# Side-chain swaps in an antibody Fv against HypA/HybF

Target, the hydrogenase nickel incorporation protein HypA/HybF from Bacteroidota (possibly one domain of it): MIVKCKNCLPKEGIDIPDFAIAEKSKLMALTVQSPLHSTKYIIDNFKLSHRDAKYIVTHINKIYGQCNRCKFDHLDEEYMSCPECGALNFNWKTDNGGEI

Starting Fv: VH: QVQLVESGGGVVRPGRSLRLSCAASGFTFSSYEMNWVRQAPGKGLEWVAYISYTGSSKYYRDSVKGRFTISRDDSKNTLYLQMNSLRTEDTAVYYCARDRGLDEDVLVFSNAFDVWGLGTTVTVSS VL: DIVMTQSPLSLSVTPGEPASISCRSSQSLLHGNGFLDVDWYLQKPGHSPQLLIYLVSNRASGVPDRFSGSGSGTEYTLKISRVEAEDVGVYYCMQDSYDPPTFGQGTKLEIK

In silico complex, binder last:
Amino acid sequence: MIVKCKNCLPKEGIDIPDFAIAEKSKLMALTVQSPLHSTKYIIDNFKLSHRDAKYIVTHINKIYGQCNRCKFDHLDEEYMSCPECGALNFNWKTDNGGEI
Amino acid sequence: QVQLVESGGGVVRPGRSLRLSCAASGFTFSSYEMNWVRQAPGKGLEWVAYISYTGSSKYYRDSVKGRFTISRDDSKNTLYLQMNSLRTEDTAVYYCARDRGLDEDVLVFSNAFDVWGLGTTVTVSS
Amino acid sequence: DIVMTQSPLSLSVTPGEPASISCRSSQSLLHGNGFLDVDWYLQKPGHSPQLLIYLVSNRASGVPDRFSGSGSGTEYTLKISRVEAEDVGVYYCMQDSYDPPTFGQGTKLEIK
Repeated sequence: MIVKCKNCLPKEGIDIPDFAIAEKSKLMALTVQSPLHSTKYIIDNFKLSHRDAKYIVTHINKIYGQCNRCKFDHLDEEYMSCPECGALNFNWKTDNGGEI
Repeated sequence: QVQLVESGGGVVRPGRSLRLSCAASGFTFSSYEMNWVRQAPGKGLEWVAYISYTGSSKYYRDSVKGRFTISRDDSKNTLYLQMNSLRTEDTAVYYCARDRGLDEDVLVFSNAFDVWGLGTTVTVSS
Repeated sequence: DIVMTQSPLSLSVTPGEPASISCRSSQSLLHGNGFLDVDWYLQKPGHSPQLLIYLVSNRASGVPDRFSGSGSGTEYTLKISRVEAEDVGVYYCMQDSYDPPTFGQGTKLEIK
């Protein structure tokens, strides 16, 4: 699927894998430990470029509903730009009730 | 010893084409992402293009997009830049640069350019 | 694109004295999950650039410990604790926290 970041290259966005729910949860958990761990996971398991893997990890939310860049906390779509700062968010839920 | 050597520069008129090559040695070329960086006479450094280690992802600065094509041939350890519809503002020394990327030995991720070529000069003038 | 602004654009240093070069970004380079990818390069006269510092503060292989980097947010600094004659050249900062990668305009270091 194509996702776009307003202040990123390429302007047309990048094509990201259709991550399964378990993969989303894994990537969120790895990113909380270290963005390096989730980046390595993507490169190893999806064979994406290093820059595209970095692009993905940079936008993963640590907490559902909370913007990954600013303090806005009312994100309600899975892939969306923050209405306050414009940052792209991968606003994924965890299996354990990540909507909170 | 790790080395990058560019070639293919020259003097051409606007609207013409050139193909730059960058020969890599002393490292596993297929494991590294690569970039082109240019430097106009008396000016600073400017990133031009990037290619992923698989060759499947390519990115360009806006001013060259649609005119320049980066490619790689891992069997020849060679990076290429095809430059079409050249303009006077493309006049520069062109460097190839190795992207560090994910370094599994020290467990770091950095997009620093850790190896640079010697440079090749492109002059576009009437 | 992120603009990186270096100061000073030129400096002249007596050998053995310290030098400091700053680089300011047009916006904070703190980015989501925190790859603060700011690098410093030296281009000696007649040579191609060489990497000095990566990820703000890490010295590249073979770089003397008189070179150090620091910074966060919008402000980044390269320091040379004791300038030597071999340090002459143009210093560039680069950011790659946001695409595309962008360089500062350069700082020329000369020996008095």

Binder residues carry H: for the heavy chain or L: for the light chain, and target residues have no prefix. Numbering is sequential along each chain. All structures were computed, and each reported effect rests on a model's assessment of the interface, with nothing measured.

The site centred on a helical stretch bearing H50, R51 and K54. In the starting model, H:D99, L:D96 and L:D99 formed salt bridges with R51, L:D37 paired with K54, and H:E33 hydrogen-bonded to the backbone of H50. Nonpolar side chains from CDR-H3 and CDR-L1 covered a neighbouring surface around P35, L36, T39 and I43. Target loops contributed L9 through E12, I60 and R69.

## Round 1

I'd call H:F109->Y + L:F35->Y + L:Y98->D a loser for predicted binding, by a wide margin. H:F109 had rested against T39, H50 and K54, L:F35 had covered P35, L36 and K54, and L:Y98 had hydrogen-bonded to R69. The variant could not be placed reliably, so the effects of the added hydroxyls and acid could not be traced.

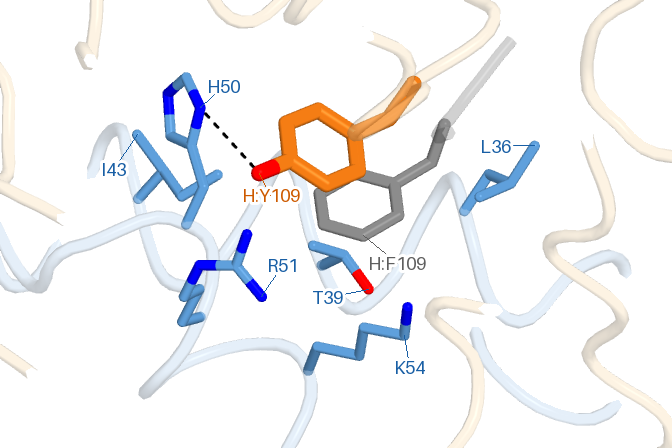
H:F109->Y near T39, H50 and K54, with the old side chain gray, the new one orange and target residues blue. The close-ups each come from a single predicted structure, whose polar contacts are dashed; the text follows the consensus of the predictions, so the two can differ.

## Round 2

The H:F109->Y + L:F35->Y variant was set against the starting design, and its predicted binding was about the same. H:Y109 kept H50 but shifted toward K40 and I43, while L:Y35 let go of P35. A new salt bridge from L:D96 to K54 may have offset losses such as that from H:D99 to R51. The pair was not kept, but the comparison implicated L:Y98->D in round 1, at least in that sequence.

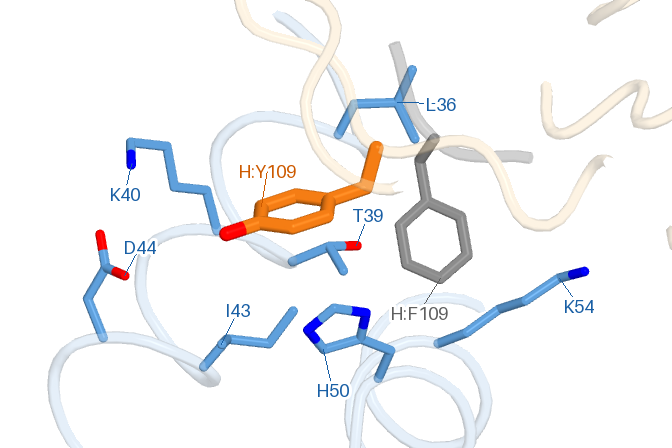
H:F109->Y with K40, I43 and H50.

## Round 3

Predicted affinity class for H:E33->D + H:F109->Y + L:D99->E: severely compromised. Both acids kept their charge but changed length, which could have upset the reach of H:E33 to the H50 backbone or of L:D99 to R51. No dependable pose emerged to check either idea.

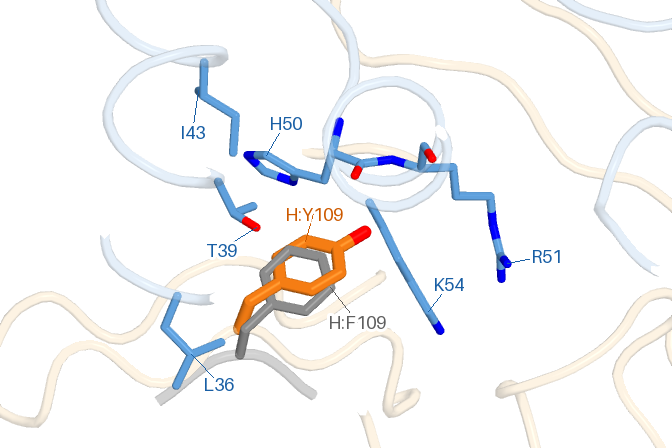
H:F109->Y among T39, H50, R51 and K54.

## Round 4

Following H:Y50->W + H:D99->W, the binder was expected to hold the target far less tightly. Both original residues had met R51, the tyrosine by packing and the aspartate by charge. The complex became uncertain, plausibly because bulky indoles crowded the arginine while removing an acidic partner.

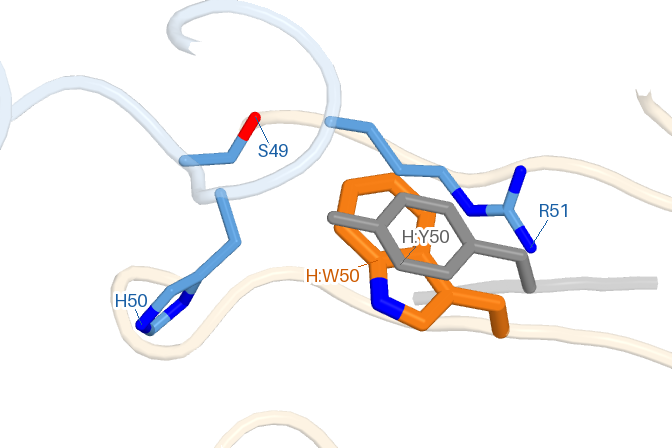
H:Y50->W beside target S49, H50 and R51.

## Round 5

I'd call H:Y50->V + H:F113->M + L:D37->Y a heavy loser for modelled binding. The swaps removed the ring against R51 and an acid paired with K54, whereas H:F113 had only grazed R51. Poorer accommodation of those basic residues seemed likely, though the model found no convincing arrangement.

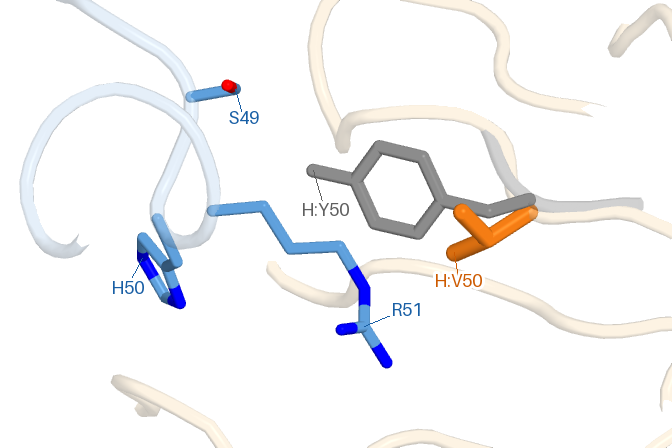
H:Y50->V near S49 and R51, with the variant laid onto the earlier design's pose.

## Round 6

Set against the starting design, H:L102->N + L:N33->E + L:S97->Q was computed to bind less well. H:L102 had lain against K40 and I43, and the polar asparagine met L36 instead. L:N33 had touched T31 and hydrogen-bonded to the backbone of V57 and I60. Glutamate held none of these, perhaps because its side chain cannot donate hydrogen bonds. L:Q97 lost only a marginal contact with K54.

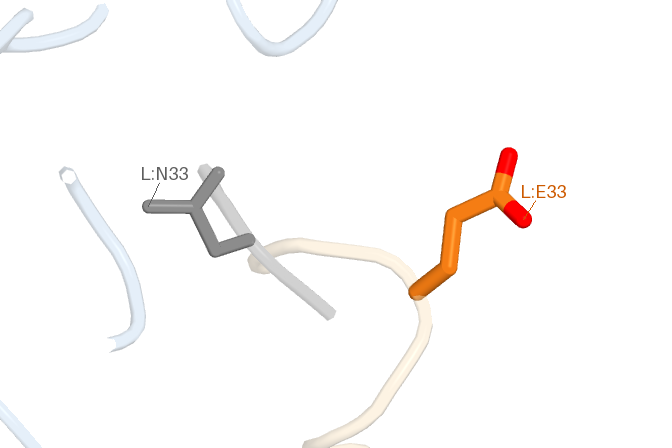
L:N33->E with the old binder laid onto the new pose and no target residue close enough to draw.

## Round 7

Predicted affinity class for L:L30->V + L:Y98->D + L:D99->S: improved. L:D98 turned a hydrogen bond with R69 into a salt bridge, L:H31 settled against the same arginine, and L:V30 brushed it. L:S99 stayed on L9 but gave up the bridge to R51. Closer engagement of R69 may have outweighed that loss, although round 1 showed that L:Y98->D did not help in every setting. This became the best design so far.

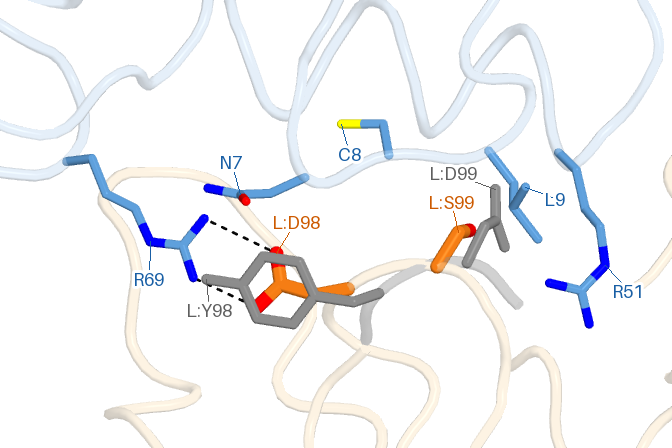
L:D99->S and L:Y98->D with L9, R51 and R69.

## Round 8

Following H:Y50->W + L:F35->L + L:D96->Y, predicted binding fell far below that of the round 7 design. L:D96 had paired with R51, H:Y50 had flanked it, and L:F35 had covered P35, L36 and K54. Lost charge and added bulk around R51 offered one explanation, but the variant's placement was unreliable.

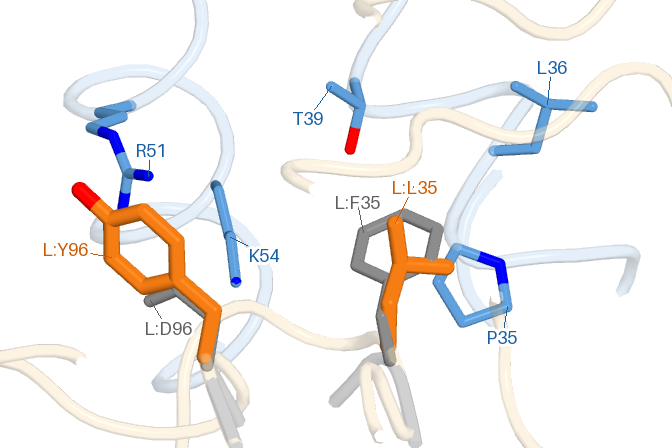
L:F35->L and L:D96->Y near P35, R51 and K54, overlaid on the earlier design's pose.

## Round 9

I'd call H:Y53->V + L:N33->P + L:F35->W a big loser for predicted binding. H:V53 no longer reached S49 or H50, and L:W35 exchanged L36 for V57. L:P33 touched T31 and T58 but, having no donor, lost the hydrogen bonds to V57 and I60. New polar contacts with N7, K11 and R69 apparently did not compensate.

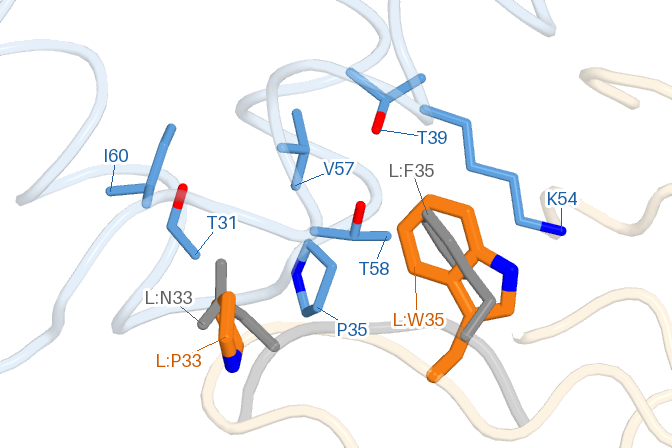
L:N33->P and L:F35->W with T31, P35, V57 and I60.

## Round 10

The H:F109->Y + L:F35->Y + L:L36->V variant was set against the best design so far, and its modelled binding was superior. H:Y109 lay along K40, I43 and H50 and hydrogen-bonded to D44, which a phenylalanine side chain cannot do. L:Y35 exchanged target L36 for T58, while H:V108 and L:L55 picked up L36.

Neither L:L36 nor L:V36 touched the target consistently. Because the tyrosines had been neutral in round 2, the gain probably depended on an indirect effect of the valine or on the round 7 swaps. All three were carried forward.

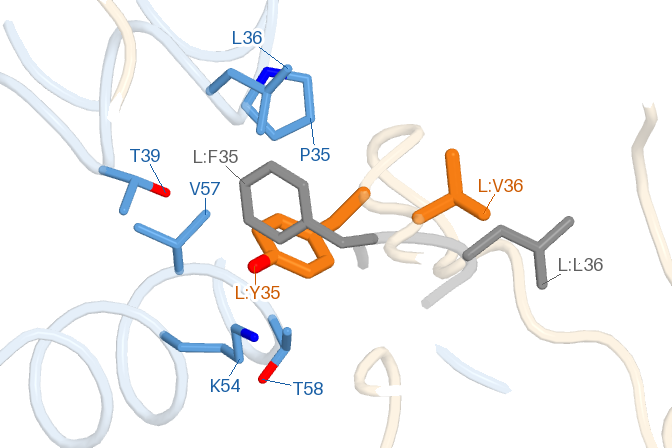
L:F35->Y and L:L36->V with P35, K54 and T58.

## Round 11

Predicted affinity class for H:Y50->S + L:D37->N + L:S97->K: badly compromised relative to round 10. The swaps took a ring away from R51, neutralised a partner of K54 and put a lysine where serine had skimmed T58. A more positive surface would be expected to suit this basic site poorly, but no trustworthy pose was available.

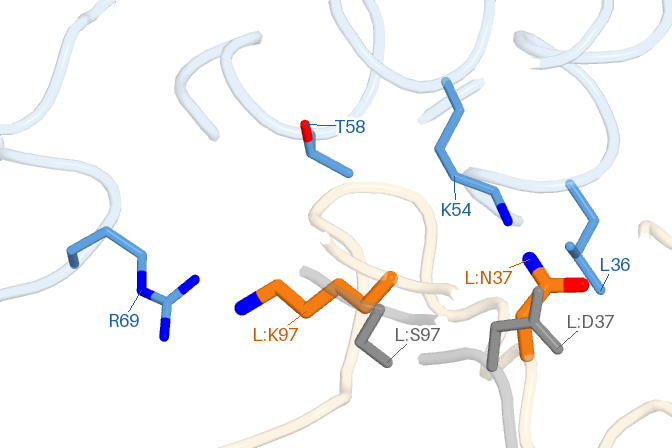
L:S97->K and L:D37->N near K54, T58 and R69, overlaid on the earlier design's pose.

## Round 12

Following H:G101->L + H:N111->V + L:N33->Y, the Fv was predicted to bind much less tightly. H:V111 lost the hydrogen bond to K54, and H:L101, like the glycine, hardly met H50. L:Y33 spread over T31, V32 and I60 through K62, bonding to the backbone of N61 in place of V57 and I60. Broader packing seemed a poor substitute for the asparagines' original bonds.

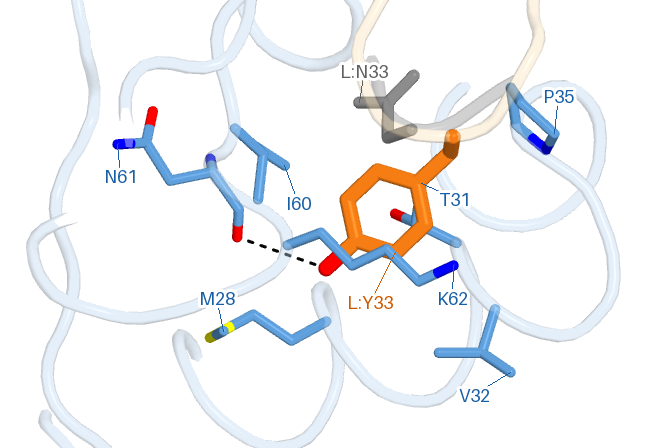
L:N33->Y with T31, V32, I60, N61 and K62.

## Round 13

I'd call H:N35->P + L:G34->A + L:S99->F a loser for computed binding, and a large one. H:N35 and L:G34 had only brushed R51 and P35, respectively, while L:S99 had sat against L9. With no reliable complex, the contacts gave no explanation. Backbone strain or crowding near L9 remained possible.

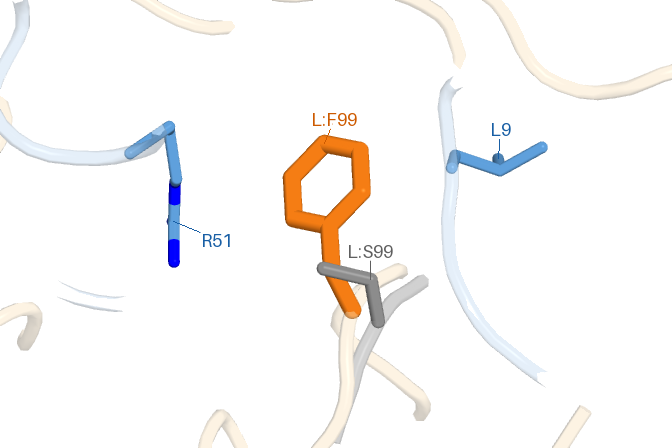
L:S99->F beside L9 and R51.

## Round 14

Compared with the best design so far, H:S57->T + L:H31->D + L:Y35->F was far inferior in predicted binding. H:T57 touched S49 instead of bonding to D52. L:D31 stayed against R69 but formed no salt bridge, and lost the histidine's hydrogen bond there and its contact with T58. L:F35 also left T58, returning to L36, so uncovering that threonine may have contributed.

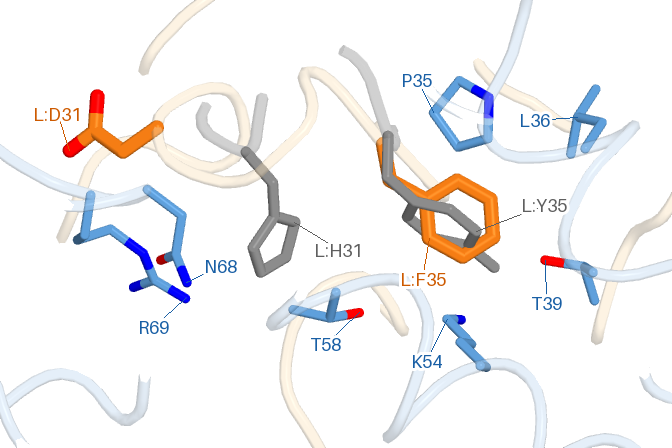
L:Y35->F and L:H31->D with L36, T58 and R69.

## Round 15

Modelled affinity class for H:E33->D + H:S57->T + L:H31->D: severely compromised. The original residues had hydrogen-bonded to the H50 backbone, D52 and R69, respectively, and the variant had no well-defined pose. Each swap had already appeared in a losing combination, but none had been isolated.

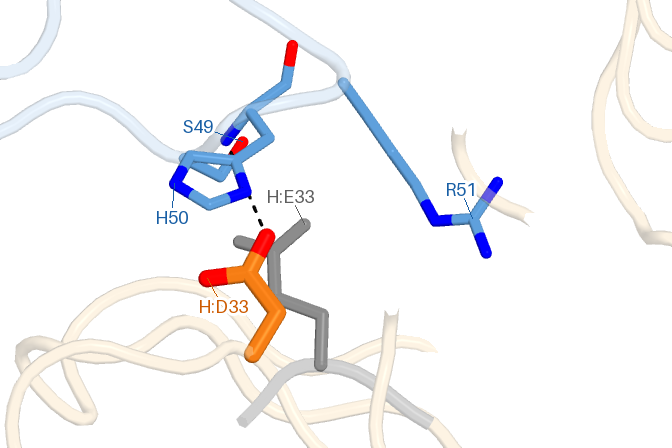
H:E33->D beside S49, H50 and R51.

## Round 16

Following L:H31->L + L:Y35->Q + L:D98->Y, much weaker binding was predicted. L:L31 kept T58 but lost R69, and L:Y98 offered R69 a hydrogen bond in place of a salt bridge. L:Q35 merely grazed K54, where the ring had covered P35, K54 and T58. Both the lost aromatic surface and the looser hold on R69 could have mattered.

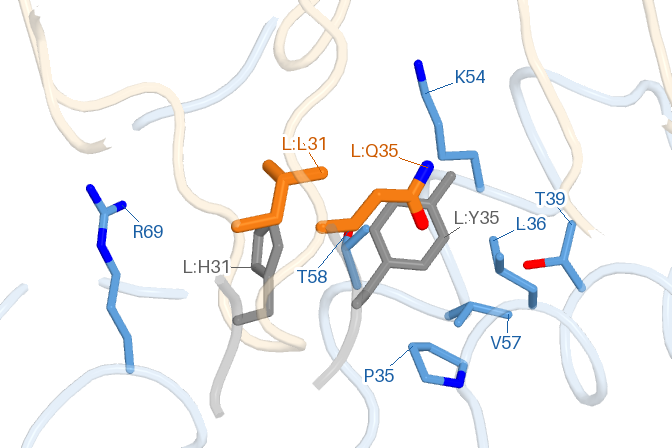
L:Y35->Q and L:H31->L with P35, K54, T58 and R69.

## Round 17

I'd call H:L102->R + L:L55->N + L:D96->E a loser for predicted binding. H:R102 gained a salt bridge to D44 but brought positive charge beside K40, where leucine had simply packed, and H:Y109 lost its own bond to D44. The longer L:E96 kept K54 but lost R51, while L:N55 stayed on L36. The new bridge apparently did not repay these costs.

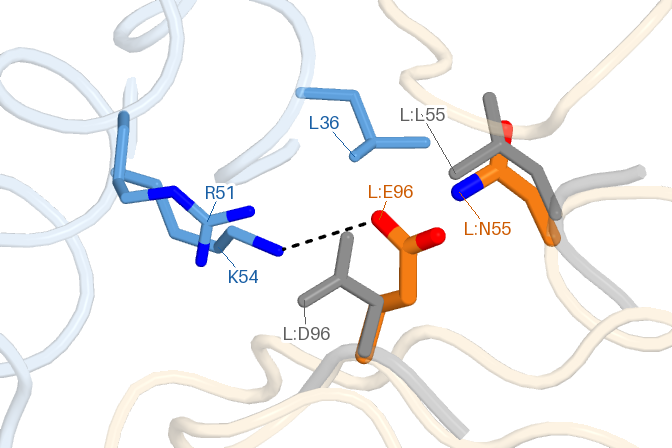
L:D96->E and L:L55->N with target L36, R51 and K54.

## Round 18

The H:A112->P + L:S99->D variant was set against the round 10 design, and its predicted binding was superior. Serine had only rested on L9. The restored L:D99 touched C8 and L9, hydrogen-bonded to the L9 backbone and bridged both R51 and K54.

H:P112 had no lasting target contact but may have reshaped CDR-H3, where H:R100 gained packing against H50 and H:Y109 lost K40 and D44. CDR-L1 also gained hydrogen bonds to N68. Both swaps were kept, and their contributions could not be separated.

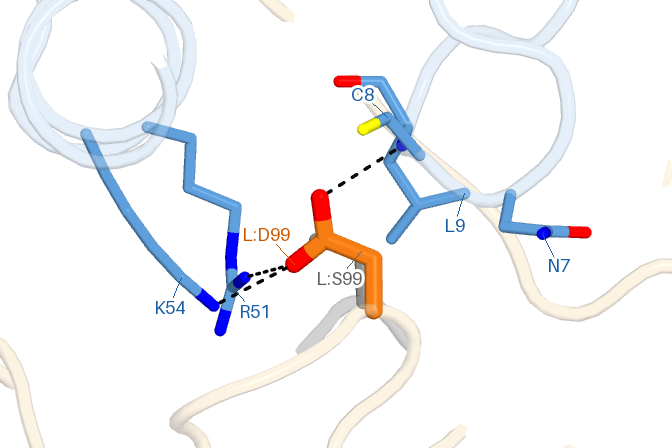
L:S99->D with C8, L9, R51 and K54.

## The resulting design

The round 18 design was the best overall, with a confidently modelled interface and predicted binding far better than the start. It carried H:F109->Y + H:A112->P + L:L30->V + L:F35->Y + L:L36->V + L:Y98->D. These included every swap from round 1, so the surrounding sequence evidently mattered.

Final Fv: VH: QVQLVESGGGVVRPGRSLRLSCAASGFTFSSYEMNWVRQAPGKGLEWVAYISYTGSSKYYRDSVKGRFTISRDDSKNTLYLQMNSLRTEDTAVYYCARDRGLDEDVLVYSNPFDVWGLGTTVTVSS VL: DIVMTQSPLSLSVTPGEPASISCRSSQSLVHGNGYVDVDWYLQKPGHSPQLLIYLVSNRASGVPDRFSGSGSGTEYTLKISRVEAEDVGVYYCMQDSDDPPTFGQGTKLEIK

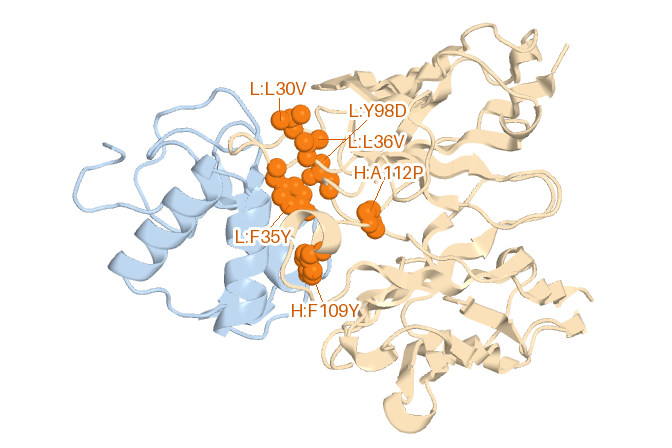
The final complex, with the target pale blue, the binder pale orange and side chains that differ from the start as orange spheres.

## What this target wants from a binder

The predictions favored short acids facing the target's basic residues: L:D96 and L:D99 at R51 and K54, and L:D98 at R69, supported by L:H31. Serine also served at light-chain position 99 in improved designs.

Around those charges they favored aromatic rings, with H:Y50 against R51, H:Y109 against I43 and H50, and L:Y35 across P35, K54 and T58. They also favored keeping the hydrogen bonds from L:N33 to the V57 and I60 backbone, H:E33 to the H50 backbone, and H:S57 to D52. Every improvement included a swap with little or no target contact, suggesting that loop support deserves attention too.

Combinations that replaced H:Y50 or L:N33, removed the charge of L:D37, added positive charge near this basic surface, or changed the length of an interface acid all lowered predicted binding. Those swaps came in groups, so they are best read as patterns to avoid, with individual blame unresolved.